# Tuning a helical minibinder against a DUF943 protein

The target was a DUF943 family protein from Winslowiella, or possibly one domain of it.

Target sequence: MKRSGKAILSACVLLTAACYFWNLRPVNIIGVHYKNDFSYVIVDHLPFTDRAKVKWWLDHQDEFREKYHIPAPSASGNFDVSVWAAGKGYLNYEKNYKQDLLCFSDMESKDNCIEKNLLLTIKKIPEQRIYFVIGFHDSVYELDNDNGLIRVQ

The starting binder had 68 residues and three helices: MEVTEELIEAAERMFRRFYREGDERPFTEEEKRAMREALEAFRAGRLRGYPKLLGMFLMLEGLYRQSQ

Predicted structure:
């Protein structure tokens, strides 16, 4: 069965628009956790692409600073902000003891763990640039003095 | 972060987990020396030309600090 060129073109335009608007939908923050200069942000989703994930963080830095006090640098200037997908949400470790879970001691509930779906890490090592790590270490970006996002090559 | 024998061993475990899963051969002395040199370069900010290794060490640094 052969599609006409107009039908194919229309489908491509609609798919492009759908992808564009999907990347624009608001990110919902499900939880925030802290341990020293480590901050953990739990979200329902992030945009698809590496650059869109980093852009999301950059566009929301003021909210994170003002509302959540993130980043929380150490005295030496280290910080680590990690962003995780909520997945199934908060789970009980004892009911899921065979899974590799990330658990938060700052919660009063026994449902205090998540699956390890790491999306983005914003990391500062003293005397180095700020790094953005996608996933566990899929790709690395840095922000130079001109506020330009550069993929580390 | 100081490059100690303990940190080198942690880096070897992480490298094996991510890049040599199922390969239980011990690291040779040359490979251990290379790991130390890479960690020193990471500490000095000189790994920007080696993105996969930089990414791994950025994650290692976080995990190591959390375990201290």

The target's site combined strand residues, including Phe38, Lys123, Tyr131, Val133 and Val140, with loop residues such as Asp37, Ile125, Phe136 and His137. The binder met it mainly through helix 3.

Every structure and binding verdict here came from prediction, with nothing measured. Each variant was built on, and compared with, the best design so far, called the working design. Mutated residues are the binder's, and the residues they touch are the target's.

## 1. Arg65Ile

Arg65, in helix 3, formed a salt bridge with Asp37 and lay against Phe38 and Asn78. Isoleucine there was predicted to be severely damaging. No reliable pose emerged, plausibly because a short hydrocarbon side chain cannot pair with the aspartate.

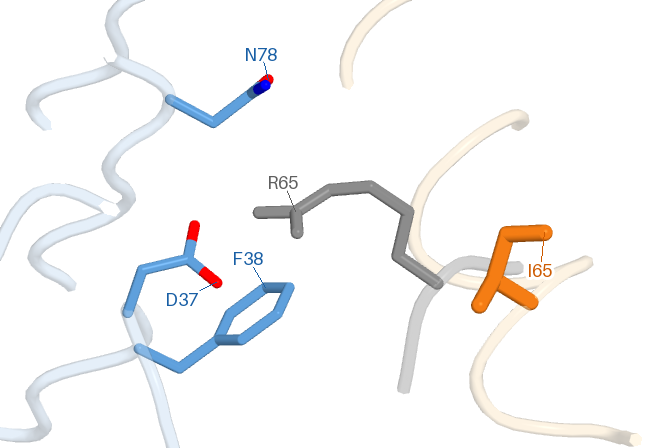
Arg65Ile overlaid on the earlier pose near Asp37, Phe38 and Asn78, with the old side chain gray, the new one orange and target residues blue. The close-ups each come from a single predicted structure, whose polar contacts are dashed; some don't hold up in repeat predictions, and the text doesn't count them.

## 2. Ala41Arg

Ala41, in helix 2, had no consistent contact with the target. By the model, the arginine variant was more likely to bind, and it became the working design. Arg41 made no lasting contact either, leaving the gain unexplained.

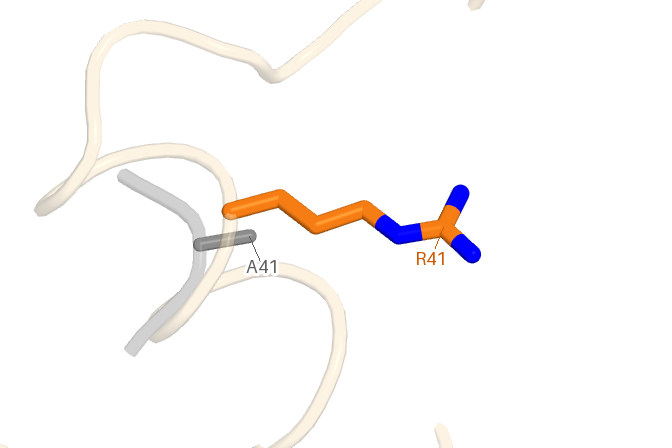
Ala41Arg, with no target residue close enough to draw.

## 3. Tyr50Phe

Tyr50, in the loop before helix 3, only grazed Gln153. Removing its hydroxyl was predicted to be highly deleterious, and the model could not place the binder confidently. So faint a contact hardly explains this; perhaps the hydroxyl supported the binder's own structure.

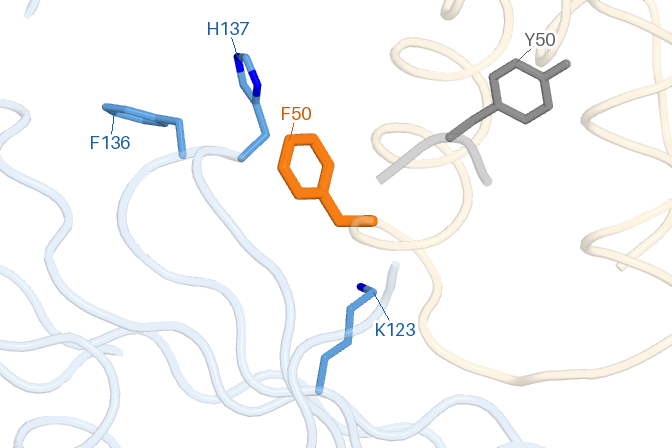
Tyr50Phe overlaid on the earlier pose, with Lys123, Phe136 and His137.

## 4. Leu58Trp and Glu61Ser

In helix 3, Leu58 nestled against Lys123, Tyr131, Val133 and Val140, while Glu61 touched Ile125 and formed a salt bridge with Lys123. The double mutant was far less likely to bind, by the model, and had no dependable pose. Crowding by tryptophan, loss of the charge pair, or both could have been responsible.

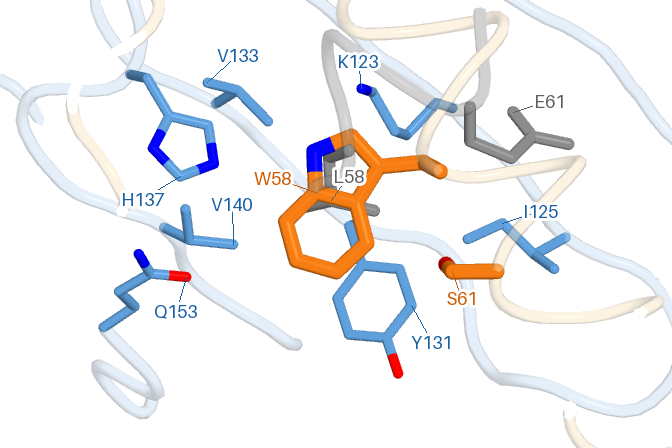
Leu58Trp and Glu61Ser near Lys123, Ile125, Tyr131, Val133 and Val140.

## 5. Met35Tyr and Met56Leu

Met35, in helix 2, had no regular target partner, and Met56, in helix 3, brushed His137. The pair was predicted to be beneficial, and both were carried forward.

Tyr35 stayed off the interface, whereas Leu56 settled against His137. Binder Phe15 gained contacts with Phe136 and His137, and binder Tyr19 with Phe136, although some earlier contacts disappeared, including Tyr19's hydrogen bond to His137. Better packing around this target loop may have helped, but neither mutation was tested alone.

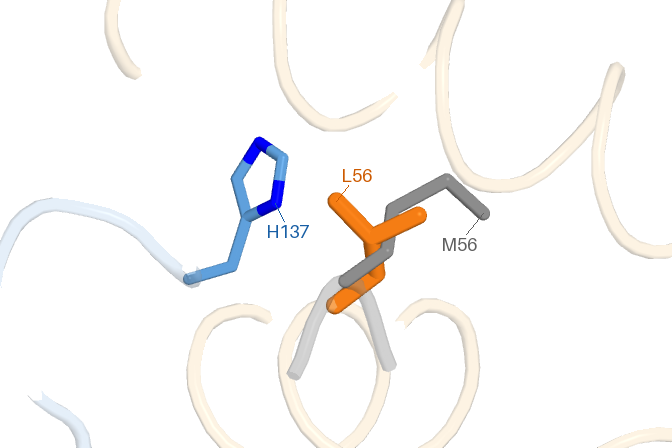
Met56Leu beside His137.

## 6. Leu56Arg and Arg65Glu

Leu56 rested on His137, and Arg65 paired with Asp37. Changing both was predicted to be strongly damaging. Arg56 kept its contact and added a hydrogen bond to His137, but Glu65 lost the salt bridge and only skimmed Asn78. An acid facing Asp37 was a plausible culprit, consistent with variant 1, though Arg56 may have contributed.

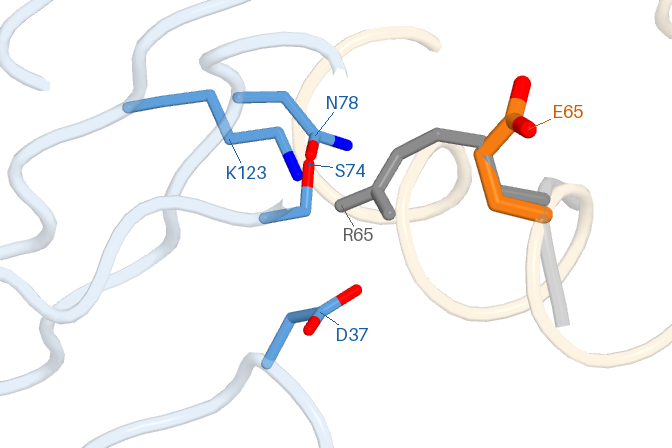
Arg65Glu near Asp37, Ser74, Asn78 and Lys123.

## 7. Leu54Ala and Glu61Lys

Leu54, in helix 3, covered Val140 and Val152, while Glu61 engaged Lys123 and hydrogen-bonded to Asn78. The model judged this variant much less likely to bind and found no convincing pose. Alanine probably left the valines uncovered, and lysine would have brought a like charge to Lys123.

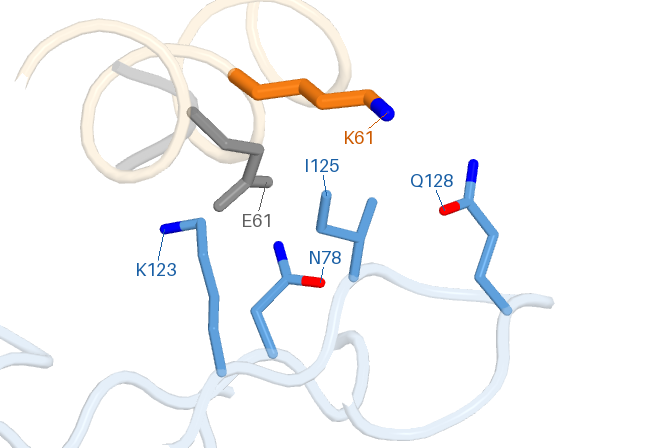
Glu61Lys near Asn78, Lys123, Ile125 and Gln128.

## 8. Gly62Pro and Gln66Glu

Late in helix 3, Gly62 lightly touched Phe38 and Lys123, and Gln66 lay against Asn36 and Phe38. Together, the mutations were predicted to be very deleterious. Pro62 did contact Phe38, and Glu66 formed a salt bridge with Lys35, but binder Arg20 lost Phe136 and binder Leu54 lost Val140. Proline lacks the backbone hydrogen a helix needs, so distortion may have outweighed the new contacts.

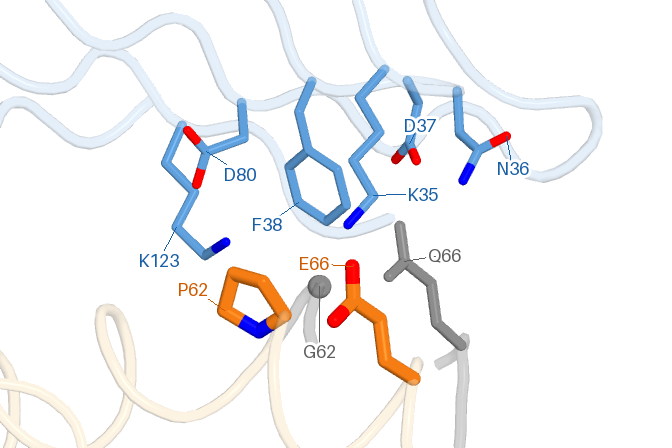
Gln66Glu and Gly62Pro near Lys35, Asn36, Phe38 and Lys123.

## 9. Phe42His and Leu63Gln

Phe42, in helix 2, sat against Ile125, Gln128 and Tyr131, while Leu63, in helix 3, met Phe38. The predicted effect was heavily damaging, with no trustworthy pose. Both mutations made a hydrophobic contact more polar, and either might have been costly.

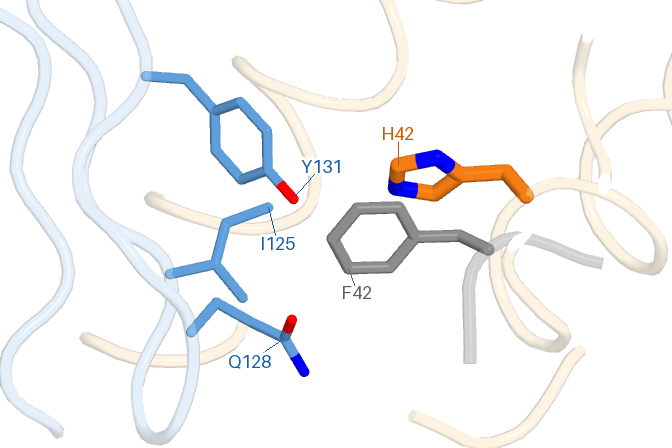
Phe42His overlaid on the earlier pose near Ile125, Gln128 and Tyr131.

## 10. Phe57Ala and Leu58Ser

Phe57, in helix 3, just reached Ile125, and its neighbor Leu58 contacted Lys123, Tyr131 and Val133. Binding became far less likely, by the model, which could not settle on a placement. Shrinking both side chains presumably stripped too much nonpolar surface from the helix.

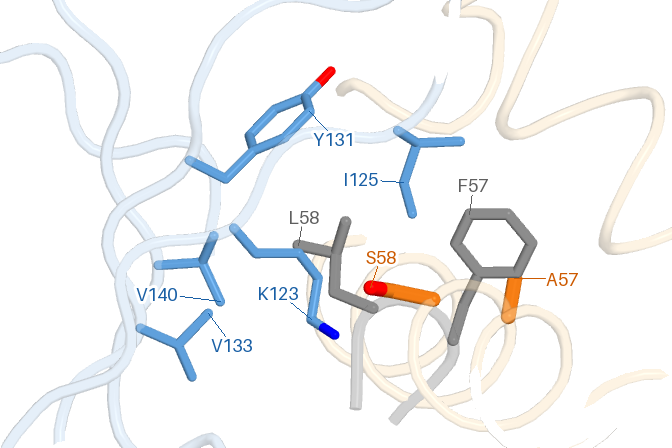
Leu58Ser and Phe57Ala near Lys123, Ile125, Tyr131, Val133 and Val140.

## 11. Phe15His and Leu58Glu

Phe15, in helix 1, leaned on Phe136 and His137, while Leu58 lay over the target's strands. This combination was predicted to be sharply deleterious, and its pose was uncertain. Burying glutamate against Tyr131 and Val133 would be costly even with Lys123 nearby, though His15 may also have weakened the packing.

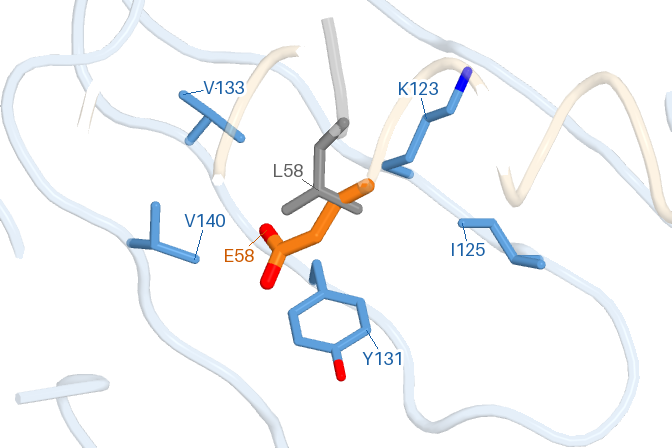
Leu58Glu overlaid on the earlier pose near Lys123, Tyr131, Val133 and Val140.

## 12. Lys52Arg

Lys52, early in helix 3, touched His137. Arginine made the binder less likely to bind, by the model, though the setback was moderate. Arg52 retained both the charge and the contact, so the interface offered no clear explanation.

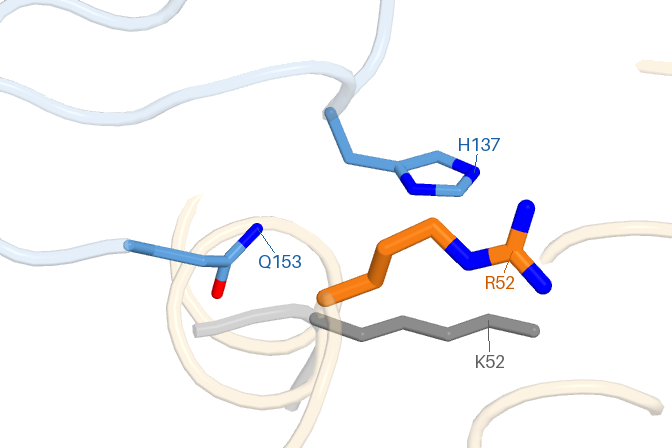
Lys52Arg near His137 and Gln153.

## 13. Gly55Ala and Leu63Tyr

Gly55, in helix 3, made glancing contact with His137 and Val140, and Leu63 rested on Phe38. These mutations were predicted to be advantageous, and both joined the working design.

Ala55 fitted against His137, and Tyr63 kept the Phe38 contact. Binder Arg65 also packed against Asp37, while binder Gln66 left Phe38. Alanine may have filled a small gap and steadied the helix, and tyrosine may have suited its aromatic partner; their shares could not be separated.

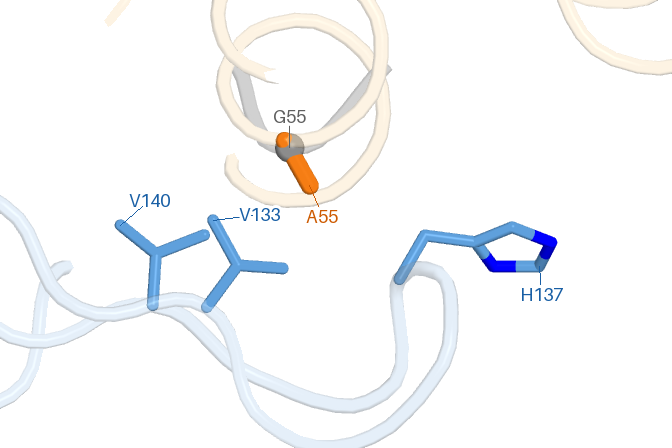
Gly55Ala near Val133, His137 and Val140.

## 14. Met59Glu and Tyr63Gln

Met59, in helix 3, reached Thr121 and Val133, and Tyr63 lay on Phe38. By the model, the variant was much less likely to bind. Neither new side chain held a target contact, and the binder's Phe15–Phe136, Tyr19–Lys116 and Glu24–Lys35 links to the target vanished. Binder Arg65 and Gln66 picked up Phe38, but this largely nonpolar patch apparently suited the old residues better.

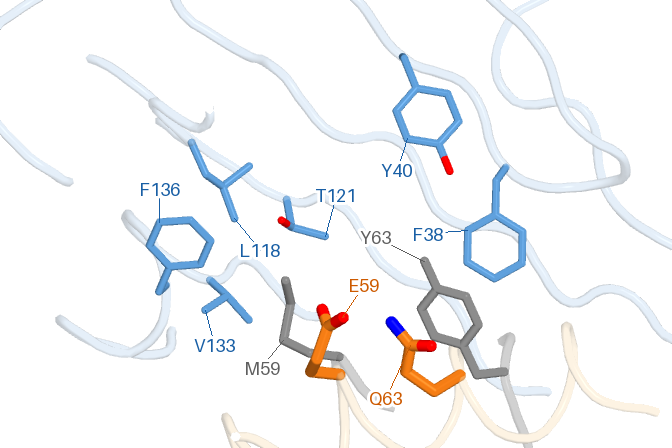
Met59Glu and Tyr63Gln near Phe38, Tyr40, Thr121 and Val133.

## 15. Glu61Pro

Glu61 bridged to Lys123, hydrogen-bonded to Asn78 and touched Ile125. Proline was predicted to be severely deleterious and gave no credible pose. Like the earlier serine and lysine, it removed Lys123's acidic partner, and it may also have bent helix 3.

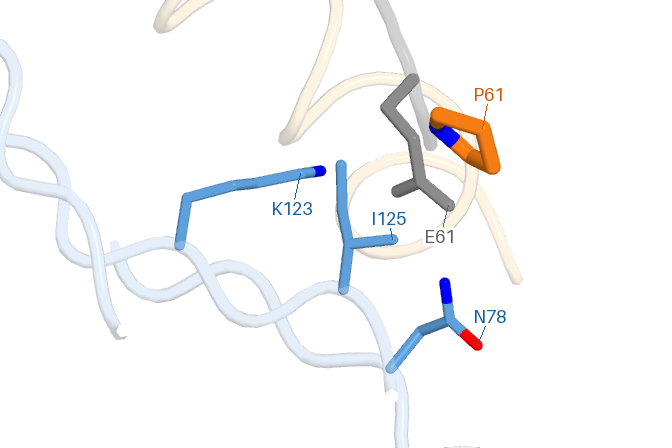
Glu61Pro overlaid on the earlier pose near Asn78, Lys123 and Ile125.

## 16. Leu56Gln

Leu56 lay against His137. The model rated glutamine there as highly damaging. Gln56 scarcely reached the histidine, and binder Met59 lost Thr121. Together with variants 5 and 6, this suggested a preference for compact, nonpolar packing at this position.

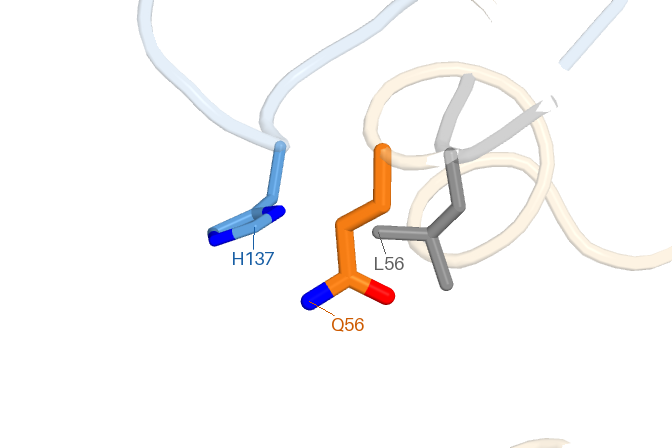
Leu56Gln beside His137.

## 17. Phe57Gln

By now Phe57 was in full contact with Ile125. With glutamine, the design was far less likely to bind, by the model, and lacked a well-defined pose. Like alanine earlier, the amide probably could not replace the ring's hydrophobic surface.

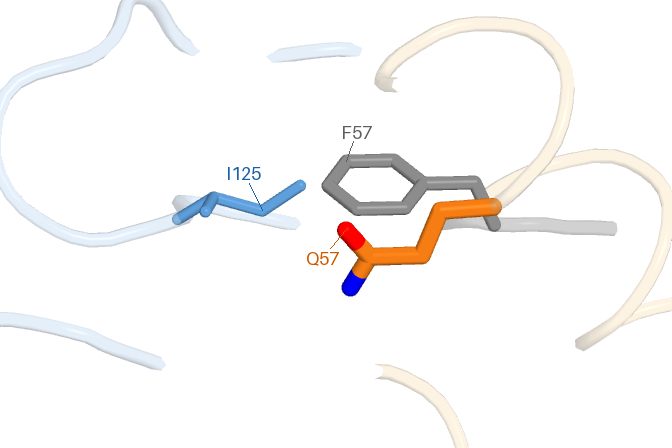
Phe57Gln beside Ile125.

## 18. Ala55Val

Ala55 was tucked against His137. Enlarging it to valine was predicted to be strongly deleterious. Val55 touched both His137 and Val140, but binder Leu54, Leu56 and Leu58 lost Val140, His137 and Val133, respectively. The branched side chain seemed to prop the helix away from the target.

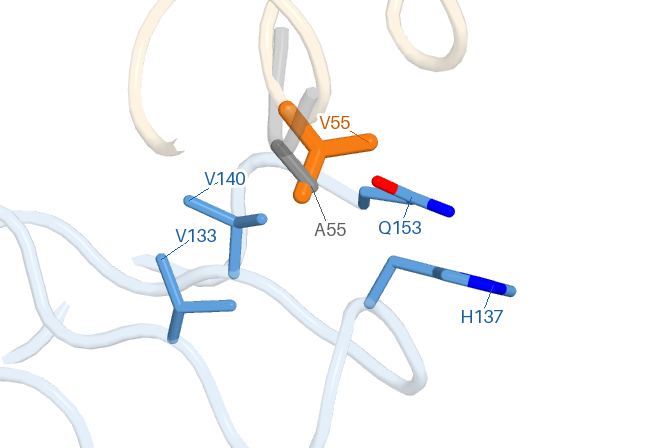
Ala55Val near Val133, His137, Val140 and Gln153.

## 19. Arg20Lys and Phe42Tyr

Arg20, in helix 1, touched Phe136 and made a backbone hydrogen bond with Lys116, while Phe42 met Ile125, Gln128 and Tyr131. The pair was predicted to be very damaging, and no confident placement was found. Tyrosine, like histidine before it, may have been too polar here, but Lys20 could share the responsibility.

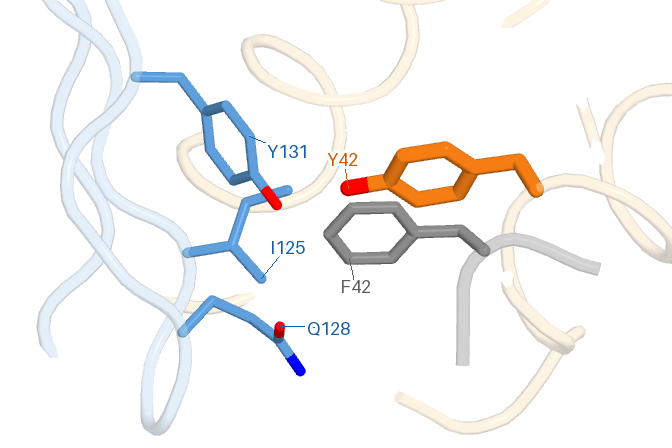
Phe42Tyr overlaid on the earlier pose near Ile125, Gln128 and Tyr131.

## What this target wants

The best design was variant 13, carrying Met35Tyr, Ala41Arg, Gly55Ala, Met56Leu and Leu63Tyr. By the model, it was far more likely to bind than the starting design, and its interface was predicted with confidence.

Final sequence: MEVTEELIEAAERMFRRFYREGDERPFTEEEKRAYREALERFRAGRLRGYPKLLALFLMLEGYYRQSQ

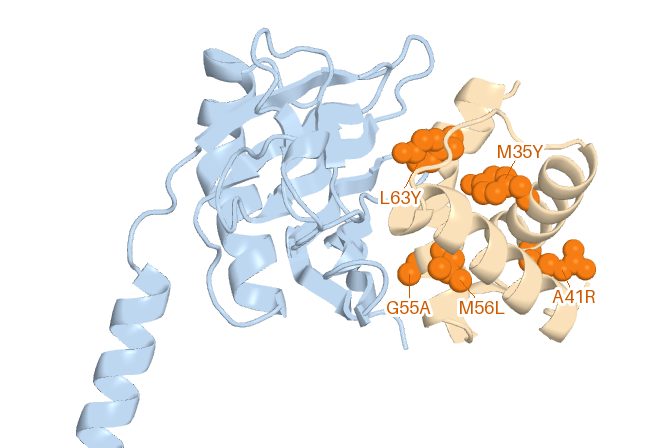
The final complex, with the target pale blue, the binder pale orange and side chains that differ from the start as orange spheres.

The predictions favored a hydrophobic face on helix 3. Binder Leu54, Leu58 and Met59 covered the target's Val140, Val152, Tyr131 and Val133, while binder Phe57 met Ile125 and Tyr63 met Phe38. Beside target His137, the preferred binder residues were a small alanine at 55, leucine at 56 and lysine at 52. From the other helices, binder Phe15 and Phe42 added aromatic packing on target Phe136 and Tyr131, respectively.

The model also favored complementary charges: binder Glu61 for target Lys123, and binder Arg65 for target Asp37. Binder Tyr50 and Arg41 were preferred for reasons the contacts did not reveal.

The predictions argued against polar substitutions on the hydrophobic face, extra bulk at binder positions 55 and 58, proline within helix 3, and removing or reversing either charge. Several of these lessons rested on paired mutations, so the single changes at binder positions 50, 55, 56, 57, 61 and 65 gave the clearest warnings.